Fitting an antibody to a cyanobacterial DUF4864 protein

A glutamate sat in the middle of a strand on the target, a charged side chain among alanine, valine and isoleucine, within hydrogen-bonding reach of an antibody's backbone. The target was a DUF4864 domain-containing protein from Cyanophyceae, and the site spread from that strand across its neighbors to a loop near the C-terminus.

The target sequence was: MGEHFLSEPALVPNSAQSAERSLSAADLAAIQTVITQQITAFQADEAAMAFSFASPEIQARFQTADQFMDMVRSEYPSVYRPQSVNFEAVEIVQGSPVQAVTLLGPAGQWVTAFYQMERQADDTWRIAGCILIPLPGETI

The starting binder was an antibody Fv, with heavy and light variable domains: VH: QVQLVQSGAEVKKPGASVKVSCKASGYTFTDFIVHWVRQAPGQGLEYMGWILFVEDYFNYAQKFQGRVTMTRDTSISTVYMEVRRLRSDDTAVYYCATYVGIDAVWGQGTLVTVSS VL: DIVMTQSPSSLSASVGDRVTITCRASQNIGNRLHWYQHEPGKAPKLLIYATSKLAGGVTSRFSGSGSGTDFTLTISTLQPEDFATYYCLQSTLLWLTFGGGTKVDIK

Computed backbone of the complex, before any changes:
Amino acid sequence: MGEHFLSEPALVPNSAQSAERSLSAADLAAIQTVITQQITAFQADEAAMAFSFASPEIQARFQTADQFMDMVRSEYPSVYRPQSVNFEAVEIVQGSPVQAVTLLGPAGQWVTAFYQMERQADDTWRIAGCILIPLPGETI
Amino acid sequence: QVQLVQSGAEVKKPGASVKVSCKASGYTFTDFIVHWVRQAPGQGLEYMGWILFVEDYFNYAQKFQGRVTMTRDTSISTVYMEVRRLRSDDTAVYYCATYVGIDAVWGQGTLVTVSS
Amino acid sequence: DIVMTQSPSSLSASVGDRVTITCRASQNIGNRLHWYQHEPGKAPKLLIYATSKLAGGVTSRFSGSGSGTDFTLTISTLQPEDFATYYCLQSTLLWLTFGGGTKVDIK
């Protein structure tokens, strides 16, 4: 199973969602906090805590926190054990915020993790996906 | 070695469609993203959008919304980019590209000529 | 979206000249700025990545500097093979953005 999770099928983005794409400073801070807390949970090997930051769709797909943690250990080593974490810009993709995070992986490799963030009904944020893309000229 | 090999040049009439293929070799496609860029004669590079290979996740430039579709066939390691309702100003060389480590790789380009 | 403003749009220079090309981002992009050389009929070629790191096989006549929003590509001693169009590219987002390009013509 790939590490990338499904998003909404790609139809033309609805222009009426432009007002919902305006993220407050509080929203941006909350997004960074959720990502930081999940990485901290990975570093502490706290599977239940790390899993709690995943969207309901991811939680349903993996079913248990241990299965999720096993996938992260094997497929996302730079997220599991980063040497450094640097938050970059946020963009809106198909109506959802994507937070770019530059990671220095455990073998000294630079990658950018693109976190698809999902706002919950209670106004909290969860991680709906994570895509690891190396930068031009960098090794994976 | 990573390589991106594109389909050959095409000549189309206004109103037709064109579908350019981009075949990757030497890479796994987990978390692999393909960008499409074009260059019209005498113009700079114009970014068209991207598609993720492992699943149907993409984003298109607003200029191409409704006219462009990007798809993939994972069984043959190929990404497709289709432009519909072609106009004469769609005449350009179309490139696929990926940016993975030192293997930032571009396809050789596909000339699409739109003329009556 | 991040807008990349590249200048000049063109320049004329002689072999041996020092050439400087600039690129400005509409917001802070850290060091995620790359430089490409493009000759008509060929695929773009990566020269400089992450602001200042030389791509494999690229001559040290090319160098890059800058940070944040302002970046510079320098060709120390222009050679005949350097007449091409140069583009900056930011990669802080999934959405890539190119500068408008700088055409370097022989004088």

Every structure and outcome here came from computer prediction, with nothing measured at the bench. Residues are numbered sequentially along each chain, not by an antibody scheme. Binder residues are marked heavy or light, and all others belong to the target. Each mutant was built from, and compared with, the best sequence up to that point, called the working design.

Light L94->N, in CDR-L3, ranked far worse than the starting design. The leucine had rested against the target's F114 while its backbone hydrogen-bonded to E91, the mid-strand glutamate. With asparagine, the antibody could not be placed reliably on the target. Asparagine offers the same backbone groups, so the likelier problem was a polar amide where an aromatic ring had been covered by a nonpolar side chain.

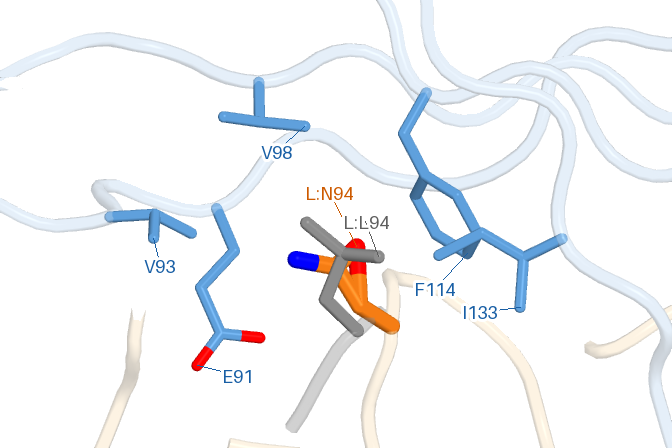
Light L94->N is shown near target E91, F114 and I133, with the old side chain in gray, the new one in orange and target residues in blue. Only one of the repeated predictions is pictured each time, with dashes for its possible hydrogen bonds; some don't hold up in repeat predictions, and the text doesn't count them.

Heavy E55->M, in CDR-H2, was predicted to diminish binding sharply. The glutamate had lain against L6 in the target's N-terminal loop, and the mutant gave no trustworthy pose from which to read new contacts. Methionine might seem a natural partner for leucine, so the old contact did not explain the drop. The acidic group may have mattered in some less direct way, and it stayed.

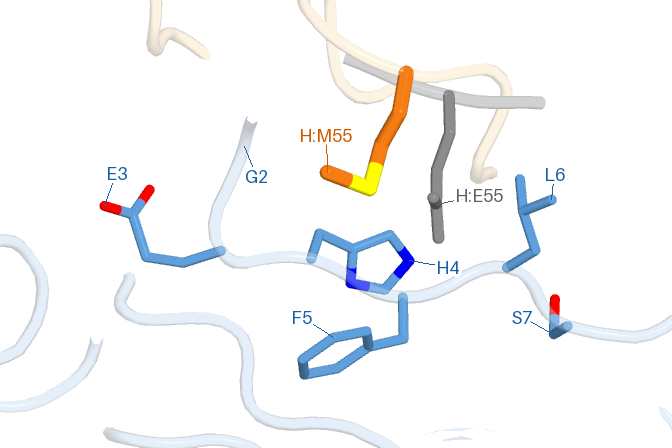
Heavy E55->M is overlaid on the earlier design's pose, beside target residues G2 through S7.

Heavy V100->T, in CDR-H3, ranked better and became the working design. Valine had only grazed the target's P134, and threonine made no consistent contact at all. Elsewhere, light R32 gained a hydrogen bond to target T112. Threonine keeps valine's branched shape while exchanging a methyl for a hydroxyl, which may have suited a position with little to bury against the target. Any benefit at the interface appeared to be indirect.

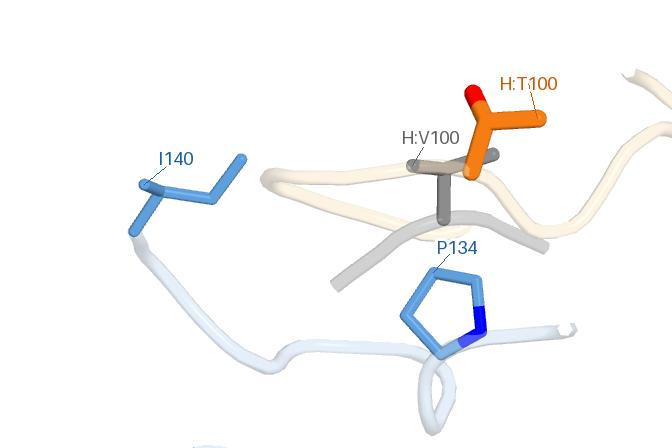
Heavy V100->T is shown with target P134 and I140.

Light W95->L, in CDR-L3, outperformed the working design in silico and was kept. Both residues hydrogen-bonded to target E91 through their backbone, so that bond did not need the large indole ring. Meanwhile, heavy F58 lost its backbone hydrogen bond to target Q94. A smaller side chain may have let the loop settle more comfortably, but the contacts themselves did not account for the gain.

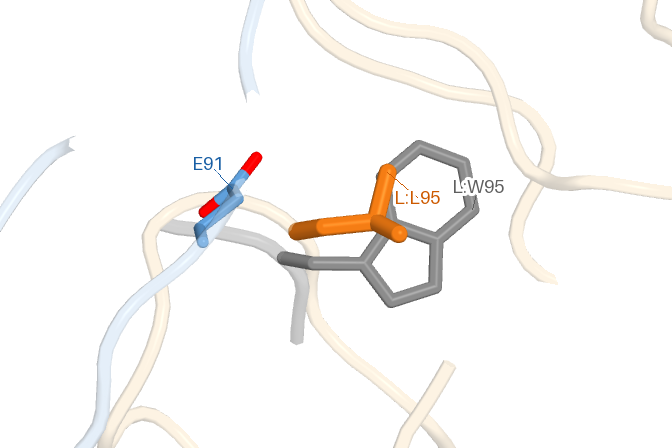
Light W95->L appears beside target E91.

Light G30->N, in CDR-L1, left the ranking essentially unchanged. Glycine had just brushed target E88, whereas asparagine hydrogen-bonded to E88 and to the backbone of F87. An amide is well equipped for such partners, but polar groups give up bonds to water when they pair, and the exchange may have roughly broken even. The working design kept its glycine.

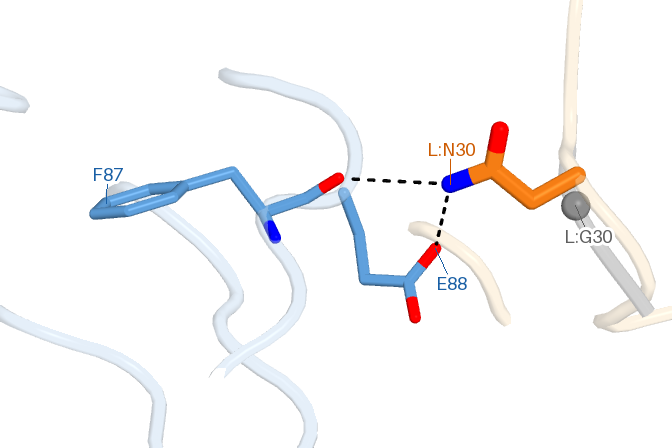
Light G30->N is drawn next to target F87 and E88.

Light Y49->V, a framework replacement, also ranked about the same. Tyrosine had stretched along target P136, G137 and E138 and formed a hydrogen bond with E138. The shorter valine reached only P136. That suggested the ring's extra reach along the C-terminal loop contributed little, though with nothing gained, valine was not adopted.

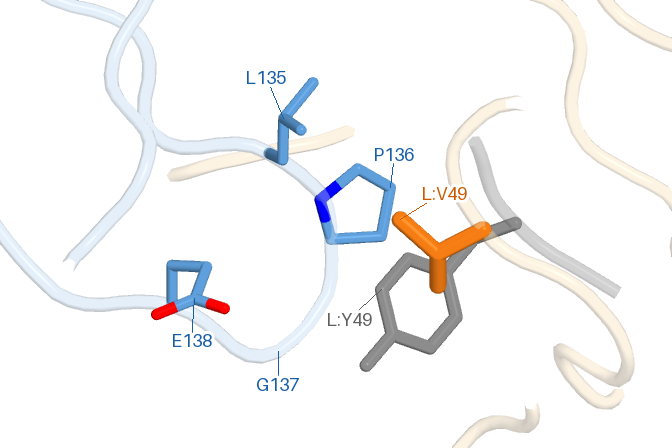
Light Y49->V is shown along target residues L135 through E138.

A mutant combining heavy E55->D, heavy Y57->L and heavy G101->E performed on a par with the working design in silico. In CDR-H2, heavy E55 by then only skimmed target Q116, and aspartate kept the charge without a lasting contact. Heavy Y57 had covered target V93, Q94, Q116 and I131 and hydrogen-bonded to Q116, while leucine retained just the packing against Q116. In CDR-H3, heavy G101 had shared a backbone hydrogen bond with target E138, which the new glutamate scarcely reached. Heavy F58 picked up contact with target Q94. The losses were either cheap or offset within the combination, and none of the replacements was carried forward.

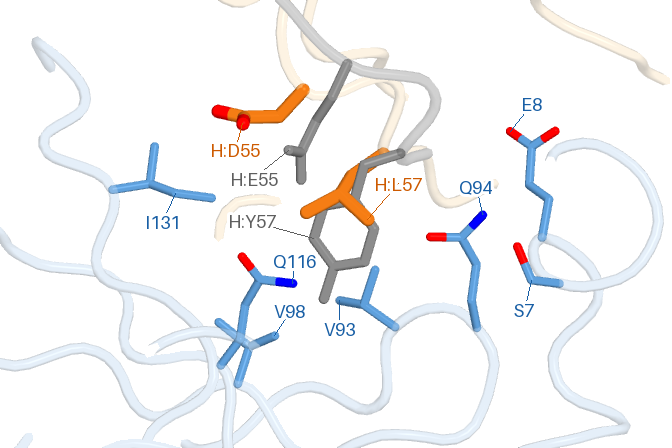
Heavy Y57->L and heavy E55->D are shown with target residues including V93, Q94, Q116 and I131.

Together, heavy Y57->F, light G30->N and light R32->K were predicted to boost binding, and all three entered the working design. Lacking the hydroxyl, heavy F57 no longer hydrogen-bonded to target Q116. It still leaned on V93 and Q116, but let go of Q94 and I131. Light N30 again bonded to target E88 and the F87 backbone. In the same loop, light K32 preserved arginine's hydrogen bonds to target T102 and T112, exchanged packing against L135 for E88, and formed a salt bridge with E138.

The surroundings adjusted too. Heavy F58, Y99 and I102 gained contact with target Q94, P134 and G137, respectively. Heavy G101 lost its backbone bond to target E138, and light L46 and Y49 came away from target P136. A lysine between acidic side chains was an appealing explanation, especially since the asparagine had been neutral alone, but the credit belonged to the combination.

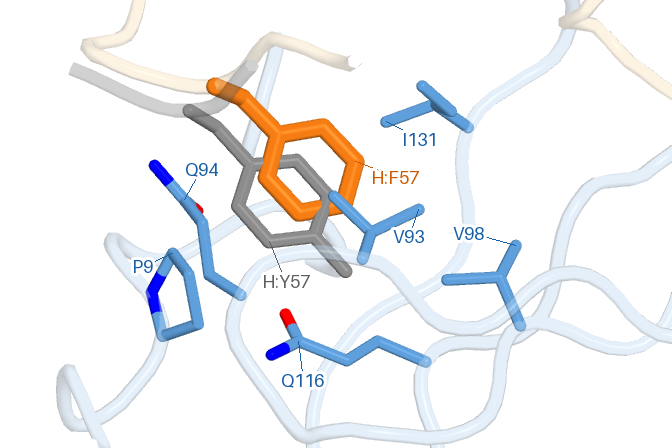
Heavy Y57->F is drawn among target residues including V93, Q94, Q116 and I131.

Light T92->Y, in CDR-L3, ranked worse and was dropped. Threonine had fitted closely against the target strand, hydrogen-bonding to E88 and pairing backbone to backbone with A89. Tyrosine lost those bonds, although it lay against both residues and kept a hydrogen bond to the A89 backbone. Farther along, heavy W50 and N59 lost their bonds to target E91, and heavy N59 also lost the backbone of target I92, while heavy F57 gained contact with target I131. This particular ring may have unsettled the fit along the strand without giving enough in return.

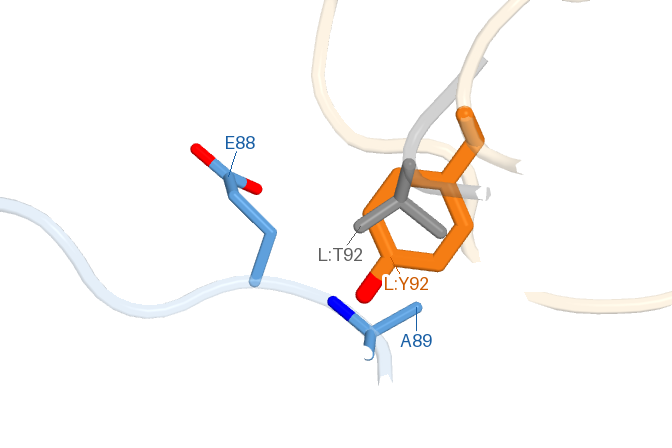
Light T92->Y appears beside target E88 and A89.

Heavy D31->E, heavy V54->L and light Y49->H jointly made no appreciable difference to predicted binding. In CDR-H1, the aspartate had hydrogen-bonded to the backbone of target L132, while the longer glutamate merely grazed H4 and I133. Neither valine nor leucine at heavy position 54 held a steady contact, and histidine at light position 49 rested on target G137 as tyrosine had. These positions seemed tolerant of related side chains, and the working design stayed as it was.

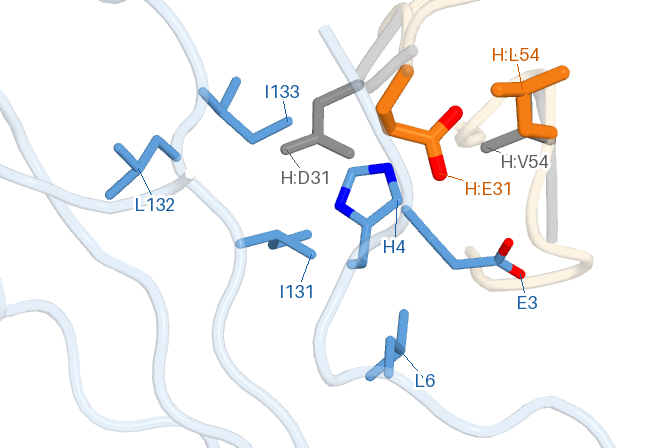
Heavy D31->E and heavy V54->L are shown near target H4, L6, L132 and I133.

The mutant carrying heavy V54->S, heavy N59->H and light S91->L underperformed badly in silico and was discarded. Beforehand, heavy V54 had no regular partner, heavy N59 in CDR-H2 bonded to target E91 and the I92 backbone, and light S91 in CDR-L3 sat against target L135. Afterward, no dependable pose emerged. Histidine may have failed to match the amide's bonding geometry, or leucine may have crowded a space sized for serine, but no single replacement could be blamed.

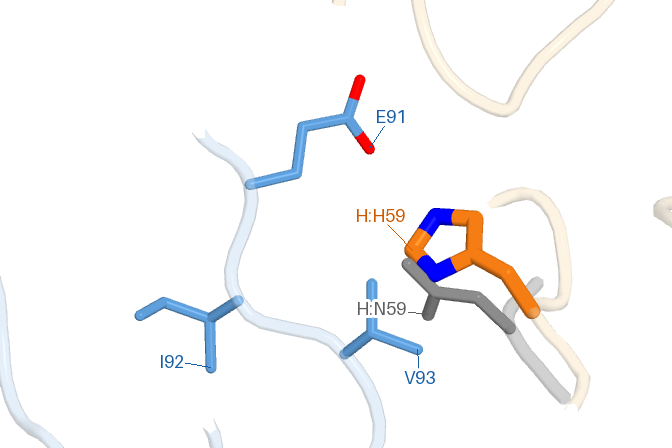
Heavy N59->H is drawn with target E91, I92 and V93.

Heavy D31->L ranked level with the working design and was not kept. Leucine's side chain could not reproduce the hydrogen bond to the target's L132 backbone, and it made only glancing contact with L132 and P134. Along with the earlier glutamate mutant, this suggested that the bond was dispensable.

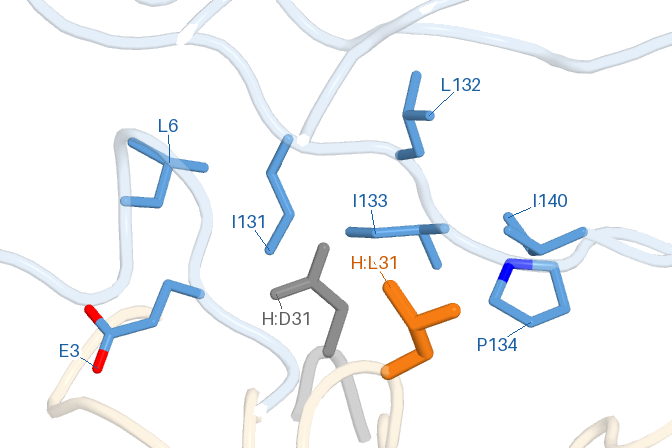
Heavy D31->L is shown beside target residues including I131 through P134.

Heavy I33->W, in CDR-H1, was predicted to diminish binding. Isoleucine had nestled against target I133. Tryptophan reached both I133 and F114, but the antibody shifted on the target. Heavy L52 moved from target I131 to I133, heavy F57 exchanged target Q116 for F114 and I131, and heavy W50 lost its hydrogen bond to target E91. The larger ring probably won its extra hydrophobic contact at the expense of its neighbors' fit, and isoleucine stayed.

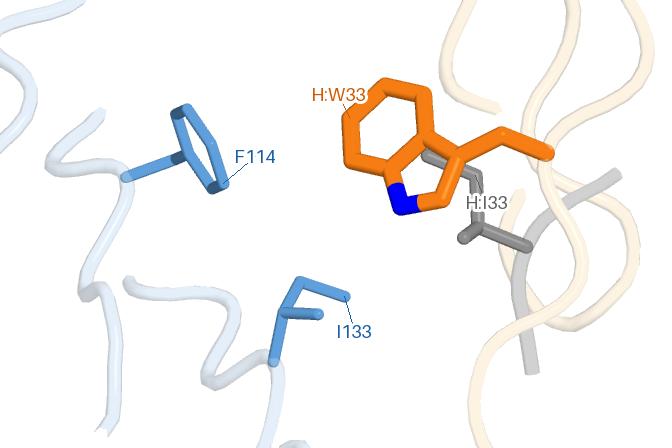
Heavy I33->W appears with target F114 and I133.

Heavy F58->Y, light N30->V and light T92->W together ranked about even with the working design and were not adopted. Heavy Y58 met target Q94 as phenylalanine had. Light V30 gave up the bonds to target F87 and E88, and light W92 lay against target E88 and A89 without threonine's hydrogen bonds. The pose shifted, bringing heavy D31, H35 and F57 against target P134, I140 and I131, respectively. Heavy W50 and N59 lost their bonds to target E91, and heavy Y99 left target P134. New packing may have compensated. In any case, neither bulk at light position 92 nor loss of those E91 bonds always lowered the ranking.

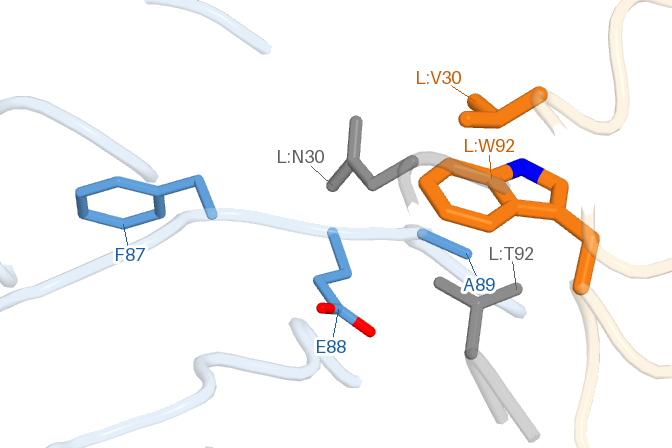
Light T92->W and light N30->V are shown along target F87, E88 and A89.

The best design overall carried heavy Y57->F and V100->T with light G30->N, R32->K and W95->L. It ranked far better than the start, and its interface was predicted with confidence.

Its sequence was: VH: QVQLVQSGAEVKKPGASVKVSCKASGYTFTDFIVHWVRQAPGQGLEYMGWILFVEDFFNYAQKFQGRVTMTRDTSISTVYMEVRRLRSDDTAVYYCATYTGIDAVWGQGTLVTVSS VL: DIVMTQSPSSLSASVGDRVTITCRASQNINNKLHWYQHEPGKAPKLLIYATSKLAGGVTSRFSGSGSGTDFTLTISTLQPEDFATYYCLQSTLLLLTFGGGTKVDIK

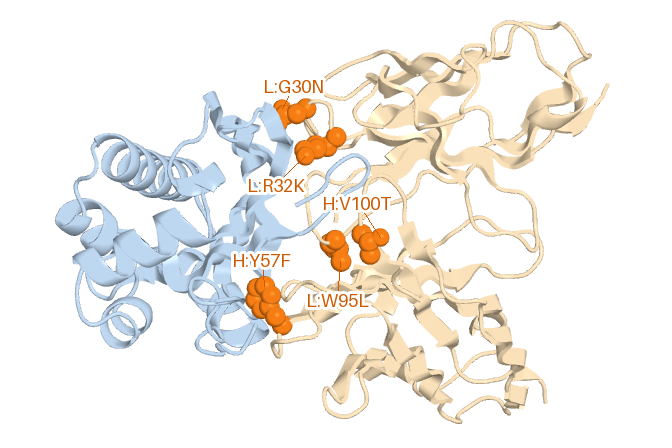
The whole final complex is shown with the target in pale blue, the binder in pale orange and the side chains that differ from the start as orange spheres.

The predictions favored a binder that followed the target strand around E91 with hydrogen bonds and covered the adjacent nonpolar surface with moderately sized side chains. In the best design, E91 was held by the backbone of light L94 and L95 and by heavy W50 and N59, while the small, polar light T92 paired with target E88 and A89. Leucine was preferred to tryptophan at light position 95. Aliphatic light L94, heavy I33 and heavy L52 covered the target patch of F114, I131 and I133, and CDR-H3 lay along the C-terminal loop, with threonine favored over valine at heavy position 100. An amide at light 30 and a lysine at light 32, facing the target's acidic residues, were favored as a set with phenylalanine at heavy 57.

Heavy position 31 and light position 49 tolerated the alternatives tried but gained nothing from them. The predictions argued against polar asparagine at light 94, methionine in place of the acid at heavy 55, bulky tryptophan at heavy 33, tyrosine alone at light 92, and the combination of heavy S54, heavy H59 and light L91.